An arginine sits on a strand of our target, a Peptidase A2 domain-containing protein, with a second arginine right beside it in the chain. Around this pair lie more strands, a helix and a few loops, which together form the site for a 119-residue nanobody. All structures and binding effects here are model predictions, so experiments might show something different.

The target's sequence: MGTFRYPIVVYDPEGKNKREIQALVDTGATYTWIPRPILEDLGYRPSFKQRLRLADGNIIVRDGCEAVVEIDGARRTTVVIFGDPDSEALLGAVTLEQFSLAPDPVTKRLIPVEALLMGFLNRPS

The starting nanobody: QVQLVETGGGLVQPGGSLRLSCAASGFTFSYYTMGWARQVPGKGLEWVSRITLLGRTDYQDSVKGRFTISRDNAKSTVYLQMNSLKPEDTAVYYCAKDLYPDLGSADLWGQGTQVTVSS

Predicted starting complex, target first:
């Protein structure tokens, strides 16, 4: 139940190969989720297990790793959860915070947090 | 105020050791990959090492086995232990946030610390 989809790029650990995917922006998700085939094709393997609380209160355990993700030209390592093969990719709250991005519900885009502050400070009064 | 400050450089003989420190402030340190790059005289800037938010490390081939990167999230500090130093390690060493081997992703750099390896 996200608000809009946004292009992200997932790189292999060395930055040689990449996949561009559409991720559903979902600030209700703590971590970013990427379908397992995408991560495995780029050479990622699980490196830890993560306990996750679902909206219905149930706890599940999923594989996780650190993956290199690019959003709007900025590249960062972020924790990702291996999603089911047919699932949607989700762009979660921790990743958005690492990139200093917030969803803009009017334009349905990700915008820099500092750009929001700068726009506020620069408004004519 | 967002900044990175390197310390620990100096003059050392070949085969010696130095430990560099990089103190970070103004951002949530534990969220980010940190790394070291170096400006070698007569060459460009080159990536040296990185440590991820979960502590995974990578090194350029010429320093593997000699250099060790580490981090202390409680102190918001990343370290580079440099052993068995060679004259070709002479450079200005920079700490950077989000530093990957292609160098293009880093968005915050320190001022650098000089390491000179000479007999």
């Amino acid at each position: 139940m996200g608000t809009f989809r946004y292009p992200i790029v997932v790189y292999d650990p060395e930055g040689k190969n990449k996949r561009e995917i559409q991720a559903l922006v979902d600030t209700g998700a703590t971590y970013t989720w990427i379908p397992r085939p995408i991560l495995e094709d780029l050479g990622y393997r699980p490196s830890f297990k993560q306990r996750l609380r679902l909206a219905d209160g149930n706890i599940i355990v999923r594989d996780g790793c650190e993956a290199v993700v690019e959003i709007d030209g900025a590249r960062r390592t972020t924790v990702v959860i291996f999603g089911d093969p047919d699932s949607e990719a989700l762009l979660g709250a921790v990743t958005l915070e690492q990139f200093s991005l917030a969803p803009d519900p009017v334009t349905k885009r990700l915008i820099p947090v500092e750009a929001l502050l700068m726009g506020f400070l620069n408004r004519p009064s | 105020q967002v900044q990175l400050v390197e310390t620990g450089g100096g003059l050392v003989q070949p085969g010696g050791s130095l430990r560099l420190s990089c103190a970070a402030s103004g951002f949530t340190f534990s969220y980010y990959t940190m790394g070291w790059a170096r400006q070698v005289p007569g060459k460009g800037l080159e990536w040296v090492s990185r440590i991820t938010l979960l502590g995974r490390t990578d090194y350029q081939d010429s320093v593997k086995g000699r250099f060790t990167i580490s981090r202390d999230n409680a102190k918001s500090t990343v370290y580079l232990q440099m052993n068995s130093l060679k004259p070709e390690d002479t450079a200005v060493y920079y700490c950077a946030k989000d530093l990957y081997p292609d160098l293009g992703s880093a968005d915050l750099w320190g001022q650098g610390t000089q390491v000179t390896v000479s007999s």

Residues are numbered sequentially along each chain, without an antibody numbering scheme. Every mutation is in the binder, and each trial starts from the best design so far, called the parent.

## Trial 1: Position 54

Is Leu54Tyr likely to make the binder stickier toward the target? No, it is predicted to be less sticky. The mutation puts an aromatic ring into CDR2, the second binding loop. Neither version has a reliable placement on the target, so contacts cannot explain the result.

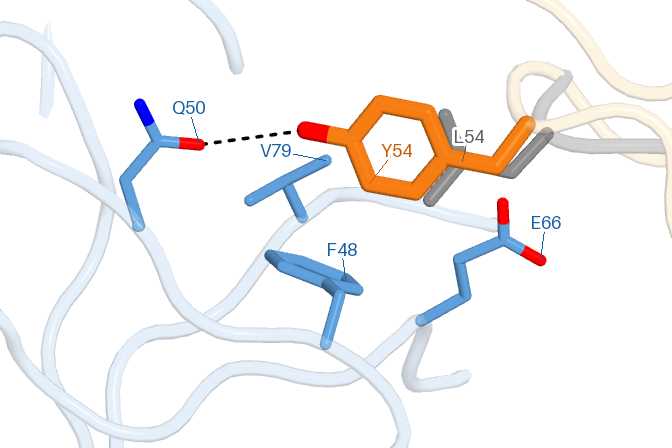
Leu54Tyr, with the old side chain in gray, the new in orange, and target Phe48, Gln50, Glu66 and Val79 in blue. These views use one predicted model apiece and draw its polar contacts as dashes; the description keeps to bonds found in a majority of the models.

## Trial 2: Two rings and an amide

Is the combination of Tyr31Trp, Leu54Phe and Asp98Asn affinity-enhancing, affinity-reducing or neutral? It is computed to reduce affinity. CDR1 and CDR2 gain bulk while CDR3 loses a negative charge, but there is no trustworthy complex to interpret.

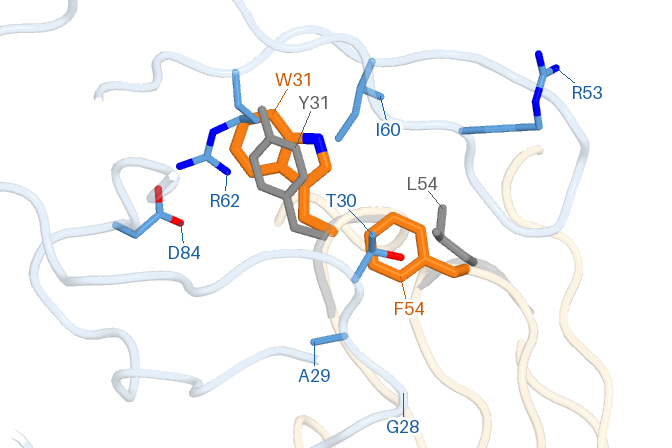
Leu54Phe and Tyr31Trp near target Thr30, Arg53, Ile60 and Arg62, with the parent laid onto the variant's pose.

## Trial 3: Position 107

Does Asp107Tyr weaken or strengthen binding? It weakens predicted binding. A CDR3 carboxylate gives way to a neutral ring, and the binder's placement remains too uncertain to say why that hurts.

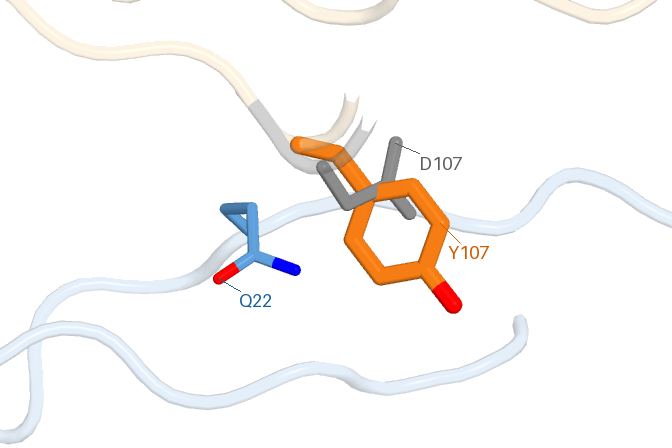
Asp107Tyr near target Gln22, with the parent laid onto the variant's pose.

## Trial 4: A change in each loop

Would swapping the parent for the Thr33Ala, Arg56Asn and Asp107Thr variant improve our hit? No, the prediction is a setback. Two charges disappear and a CDR1 side chain shrinks, again without a convincing pose. The starting sequence remains the parent.

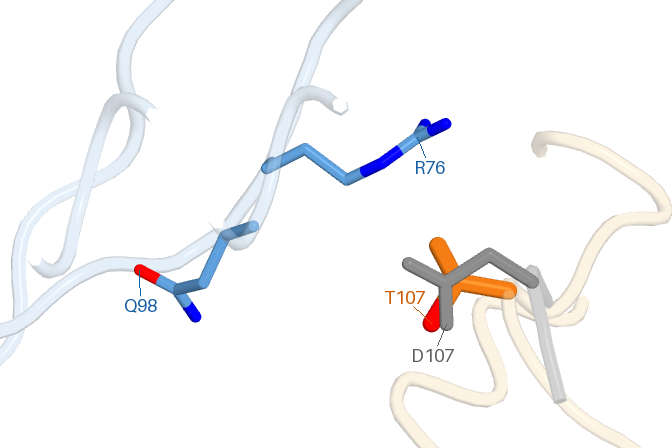
Asp107Thr near target Arg76 and Gln98, with the parent laid onto the variant's pose.

## Trial 5: Threonine at 100

Does Tyr100Thr affect how the binder binds? It seems to: predicted binding improves, and this variant becomes the parent. The nanobody now has a well-defined pose, with Thr100 in CDR3 resting against target Val68. Threonine's methyl group suits that nonpolar neighbor, though what hindered tyrosine is unclear without a reliable earlier pose.

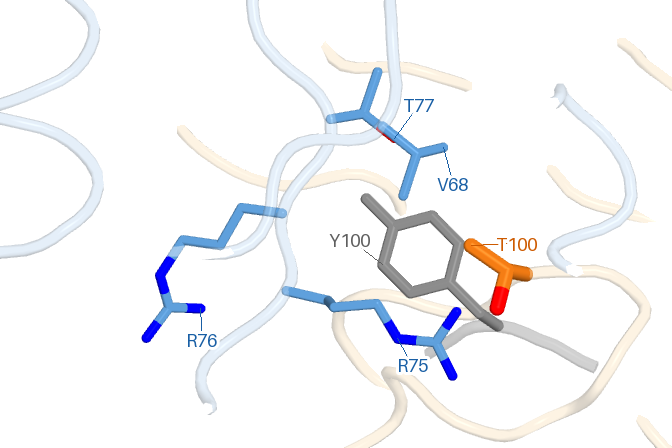
Tyr100Thr with target Val68, Arg75, Arg76 and Thr77.

## Trial 6: Positions 53, 101 and 102

Do Leu53Ile, Pro101Ser and Asp102Tyr make the association less stable? Yes, it is predicted to be far less stable. In the parent, Leu53 leans on target Thr77 and Pro101 on target Glu14, while Asp102 touches target Gly15 and forms a salt bridge with target Arg75. The variant has no dependable pose. Losing the charge pair may contribute, as may losing proline's rigidity.

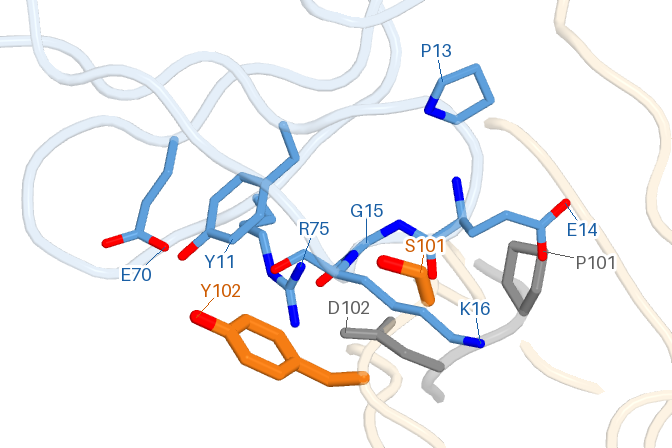
Asp102Tyr and Pro101Ser laid onto the parent's pose, near target Glu14, Gly15 and Arg75.

## Trial 7: Positions 31, 58, 100 and 104

Are Tyr31Ile, Asp58Ser, Thr100Phe and Gly104Ser likely to make the binder stickier? Yes, it is predicted to be much stickier, and all four carry forward.

On the target's helix, Ile31 gives up tyrosine's hydrogen bond to Glu97 but extends the packing from Glu97 to Val94 and Gln98, keeping its backbone bond to Gln98. Phe100 retains the contact with target Val68 and also reaches target Arg75 and Arg76, whose long side chains offer a good surface for a ring. Ser104 hydrogen-bonds to target Arg75, which glycine only grazed. Position 58 makes no lasting contact either way.

The pose also shifts. Binder Thr28 and Tyr32 gain hydrogen bonds to target Glu97, and binder Arg50 gains one to target Thr77. Tyr32 loses its hold on target Arg76 and the Gln98 backbone, and binder Arg56 loses its salt bridge to target Glu66. Better packing plausibly helps, but no single mutation can claim the gain.

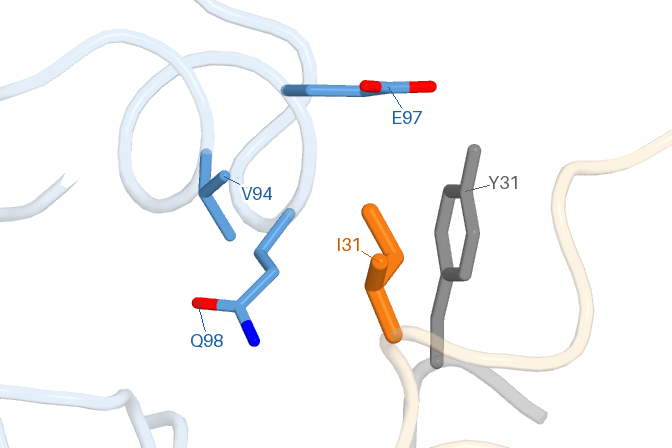
Tyr31Ile with target Val94, Glu97 and Gln98.

## Trial 8: Positions 31, 54, 102 and 107

Do Ile31Ser, Leu54Ile, Asp102Asn and Asp107Thr count as affinity-enhancing, affinity-reducing or neutral? They are strongly affinity-reducing in the prediction, and the pose becomes uncertain. The parent's Asp102 and Asp107 pair with target Arg75 and Arg76, salt bridges that neutral replacements cannot make. Serine also offers the target's helix less surface than Ile31, and isoleucine reshapes a side chain that lay against target Phe48, Glu66 and Val79.

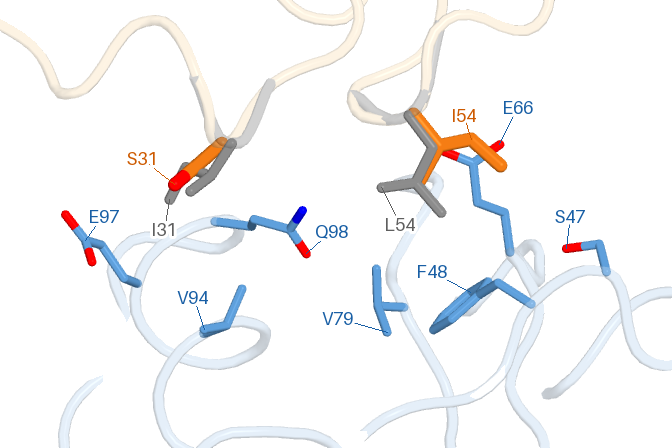
Leu54Ile and Ile31Ser laid onto the parent's pose, near target Phe48, Glu66, Val79, Val94 and Gln98.

## Trial 9: Rearranged charges

Do Tyr32Asp, Thr52Glu, Arg56Lys and Asp98Tyr weaken or strengthen binding? Modelled binding weakens sharply, leaving no reliable placement. In the parent, Tyr32 bonds to the backbone of target Glu97 and Thr52 to target Glu66, so both new acids could meet like charges. The mutations also remove Asp98's salt bridge to target Arg76 and replace Arg56, which bonded to target Ser47.

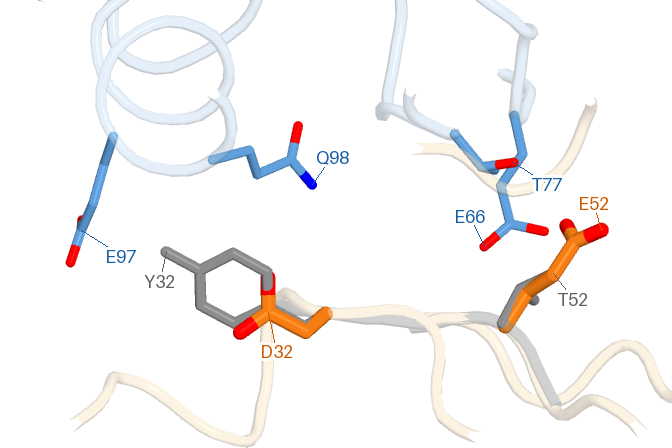
Tyr32Asp and Thr52Glu laid onto the parent's pose, near target Glu66, Thr77, Glu97 and Gln98.

## Trial 10: Positions 53, 100, 105 and 107

Would a variant with Leu53Ile, Phe100Met, Ser105Asn and Asp107Gly improve our hit? No, it is a large predicted setback. Met100 only brushes target Val68 and Thr77, and Gly107 loses the salt bridge to target Arg76. Ile53 keeps leucine's packing only at target Val79, adding a backbone bond to target Glu66. Asn105 gains packing against target Ala74 and Arg75 but drops a backbone bond to Arg76. The losses at 100 and 107 are plausible causes, though neither is isolated.

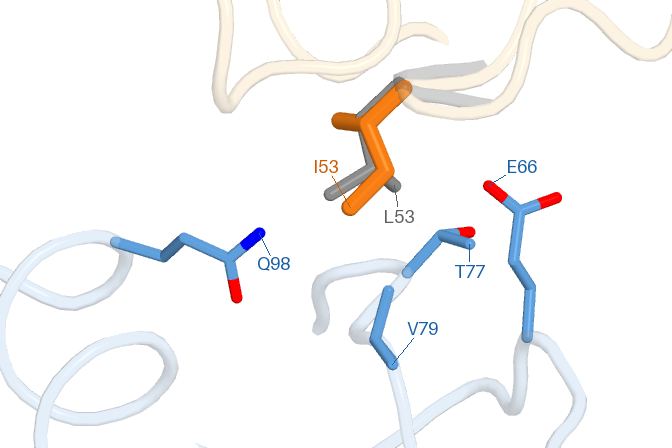
Leu53Ile with target Glu66, Thr77, Val79 and Gln98.

## Trial 11: Longer acids and new rings

Do Leu53His, Asp98Glu, Asp102Glu and Ser104Trp affect binding? They seem to: computed binding weakens greatly, and no clear pose survives. Glutamate preserves the charges that paired with target Arg76 and Arg75, so charge alone does not suffice in this combination. Its extra length may matter, or the trouble may be tryptophan replacing Ser104's bond to target Arg75, or histidine fitting poorly by target Thr77 and Val79.

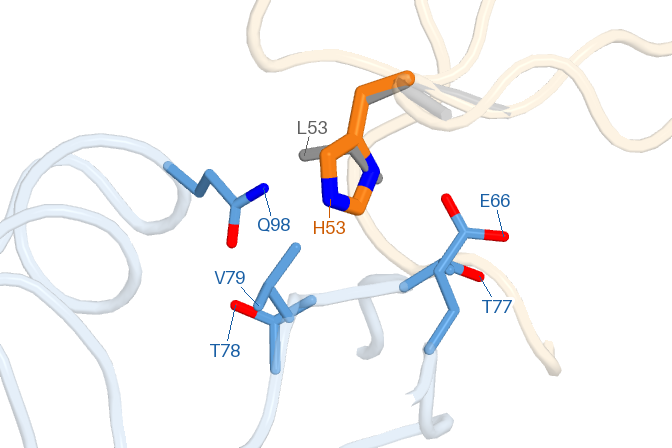
Leu53His laid onto the parent's pose, near target Glu66, Thr77 and Val79.

## Trial 12: Position 104

Does Ser104Tyr make the association less stable? Yes, predicted stability falls. Serine's hydrogen bond to target Arg75 disappears, and tyrosine finds no steady partner, perhaps because its hydroxyl sits too far out. Binder Ser105 picks up a bond to target Arg75 but loses its backbone bond to Arg76, while binder Leu53 slips off target Glu66 and Val79.

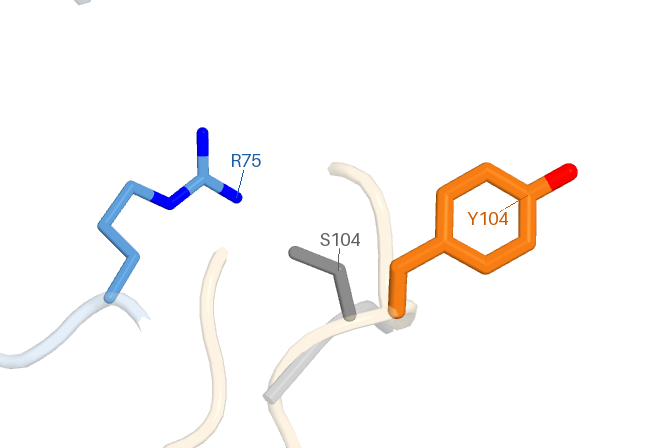
Ser104Tyr with target Arg75.

## Trial 13: Glycine at 100

Is Phe100Gly likely to make the binder stickier? No, it is expected to be far less sticky. This lone mutation removes the ring lying against target Val68, Arg75 and Arg76, and the pose becomes unreliable. Lost packing and a floppier loop are both reasonable explanations. Bulk is not the whole story, since threonine outperformed tyrosine here in the starting sequence.

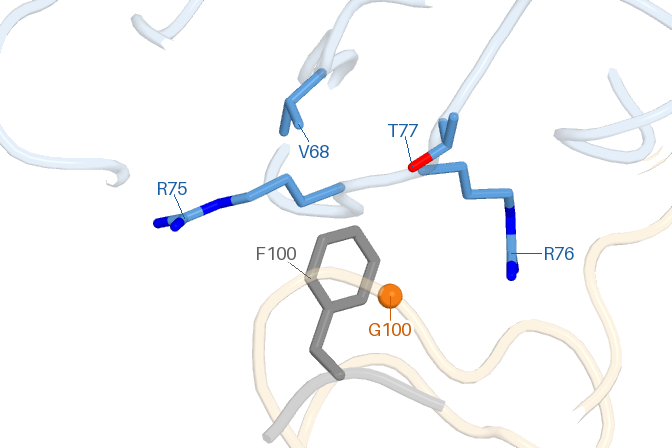
Phe100Gly with target Val68, Arg75, Arg76 and Thr77.

## Trial 14: Positions 52, 98 and 105

Is the set Thr52Ser, Asp98Ile and Ser105Arg affinity-enhancing, affinity-reducing or neutral? It is predicted to reduce affinity greatly, with no credible pose. Ile98 cannot replace aspartate's salt bridge to target Arg76. Arg105 brings a positive charge to where serine bonded with target Arg75 and Arg76, which could cause repulsion. Ser52 lacks the methyl group of a threonine that nestled against target Glu66 and Thr77.

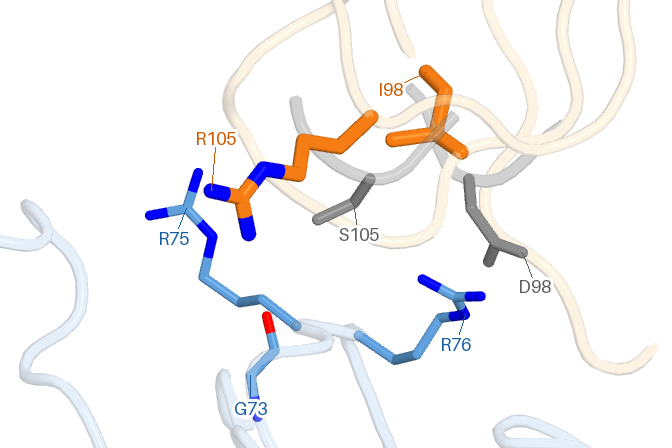
Ser105Arg and Asp98Ile laid onto the parent's pose, near target Gly73, Arg75 and Arg76.

## Trial 15: Positions 31, 99 and 107

Do Ile31Tyr, Leu99Asn and Asp107Thr weaken or strengthen binding? They weaken it severely in the model, leaving the placement unresolved. Ile31's fit on the target's helix is altered, and Asp107's salt bridge to target Arg76 goes. Tyr31 was compatible with a defined pose earlier, which casts some suspicion on position 107. Leu99 has no steady target contact but might support the loop's shape.

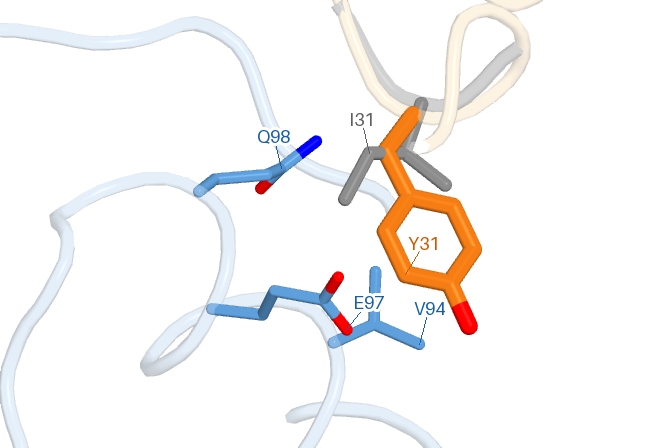
Ile31Tyr with target Val94, Glu97 and Gln98.

## Trial 16: Neighbors in CDR1 and CDR2

Would adopting Tyr32His, Thr33Tyr, Leu53Gln and Leu54Tyr improve our hit? No, a major setback is predicted. In the parent, Tyr32 rests on target Gln98, Thr33 skims target Thr77, and the leucines cover target Phe48, Glu66, Thr77 and Val79. The new tyrosines might crowd this surface, but without a trustworthy pose the cause stays open.

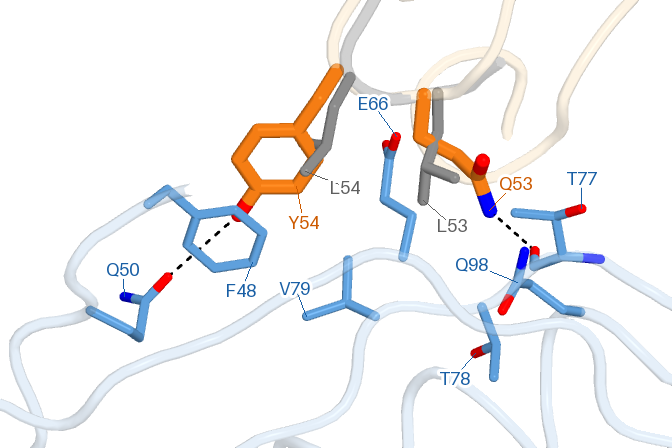
Leu54Tyr and Leu53Gln with target Phe48, Gln50, Glu66, Thr77 and Val79.

## Trial 17: Positions 53, 54 and 105

Do Leu53Ser, Leu54Arg and Ser105Gln affect binding? They seem to: predicted binding improves, and this variant replaces the parent from trial 7.

Arg54 keeps leucine's packing against target Phe48, Glu66 and Val79 and its backbone bond to Glu66, while adding a hydrogen bond to target Gln50. Its long stem and polar tip appear to suit this mixed surface. Gln105 retains serine's hydrogen bonds and adds packing against target Ala74 and Arg75. Ser53 makes only glancing contact, so leucine's packing there seems dispensable in this combination. The mutations' separate contributions are unknown.

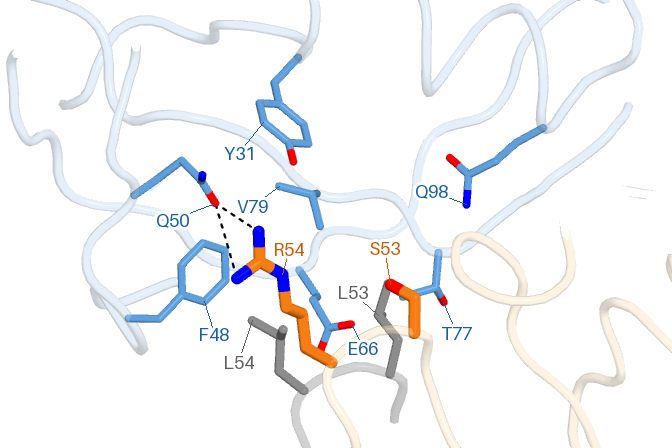
Leu54Arg and Leu53Ser with target Phe48, Gln50, Glu66, Thr77 and Val79.

## Trial 18: Positions 53, 98 and 102

Do Ser53Pro, Asp98Phe and Asp102Ser make the association less stable? Yes, it is computed to be much less stable, so the parent stays. The variant lacks the acids that paired with target Arg76 and Arg75, and it cannot be placed reliably. Ser53 had little contact to lose, although proline could distort CDR2.

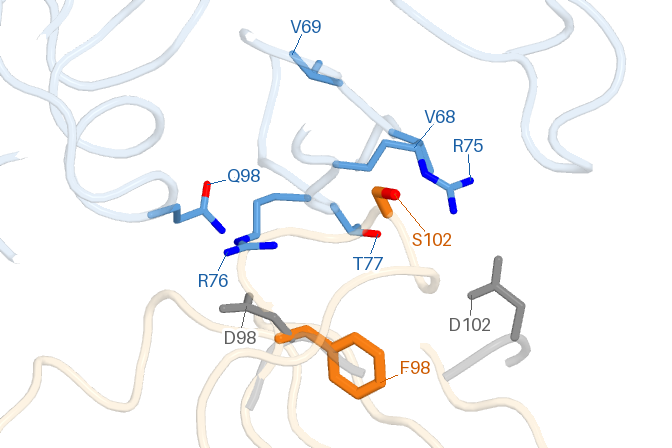
Asp102Ser and Asp98Phe laid onto the parent's pose, near target Val68, Arg75 and Arg76.

## What this target wants

The best design comes from trial 17 and is predicted to bind far better than the start, with a confidently modelled interface. It carries Tyr31Ile, Leu53Ser, Leu54Arg, Asp58Ser, Tyr100Phe, Gly104Ser and Ser105Gln.

Its sequence: QVQLVETGGGLVQPGGSLRLSCAASGFTFSIYTMGWARQVPGKGLEWVSRITSRGRTSYQDSVKGRFTISRDNAKSTVYLQMNSLKPEDTAVYYCAKDLFPDLSQADLWGQGTQVTVSS

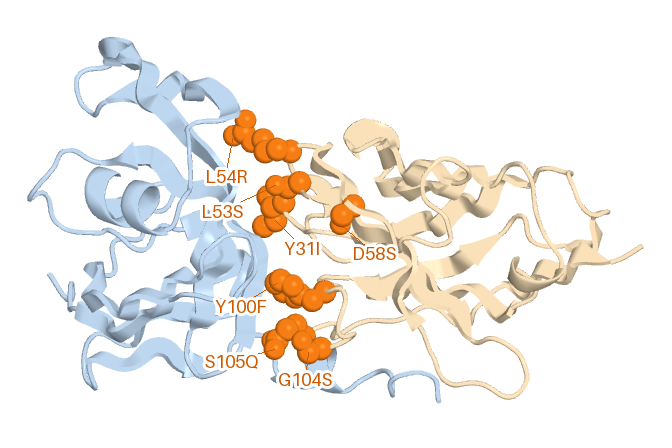
The final complex, with the target in pale blue, the binder in pale orange and side chains that differ from the start as orange spheres.

The predictions favor a CDR3 that surrounds the target's arginine pair. Binder Asp98 and Asp107 pair with target Arg76, and binder Asp102 with target Arg75. Alongside these acids, the favored loop has a nonpolar ring at 100, a small hydrogen-bonding side chain at 104 and a neutral polar one at 105. Positions 100 and 104 have the cleanest evidence, because each was changed alone in a well-defined complex.

In the other loops, the predictions favor a branched nonpolar residue at 31 against the target's helix, with Thr28 and Tyr32 bonding to target Glu97. CDR2 meets the target's strands with polar and positive groups: Thr52 and Arg56 engage target Glu66, Arg50 bonds to target Thr77, and Arg54 lies across target Phe48 and Val79 to reach Gln50.

The same predictions argue against glycine at 100 and bulky rings at 104. Every variant that altered Asp98, Asp102 or Asp107 fared worse, as did those adding acids near the target's glutamates or an arginine near its arginine pair. Most of those mutations came in groups, so they are best read as patterns to avoid, with individual blame still uncertain.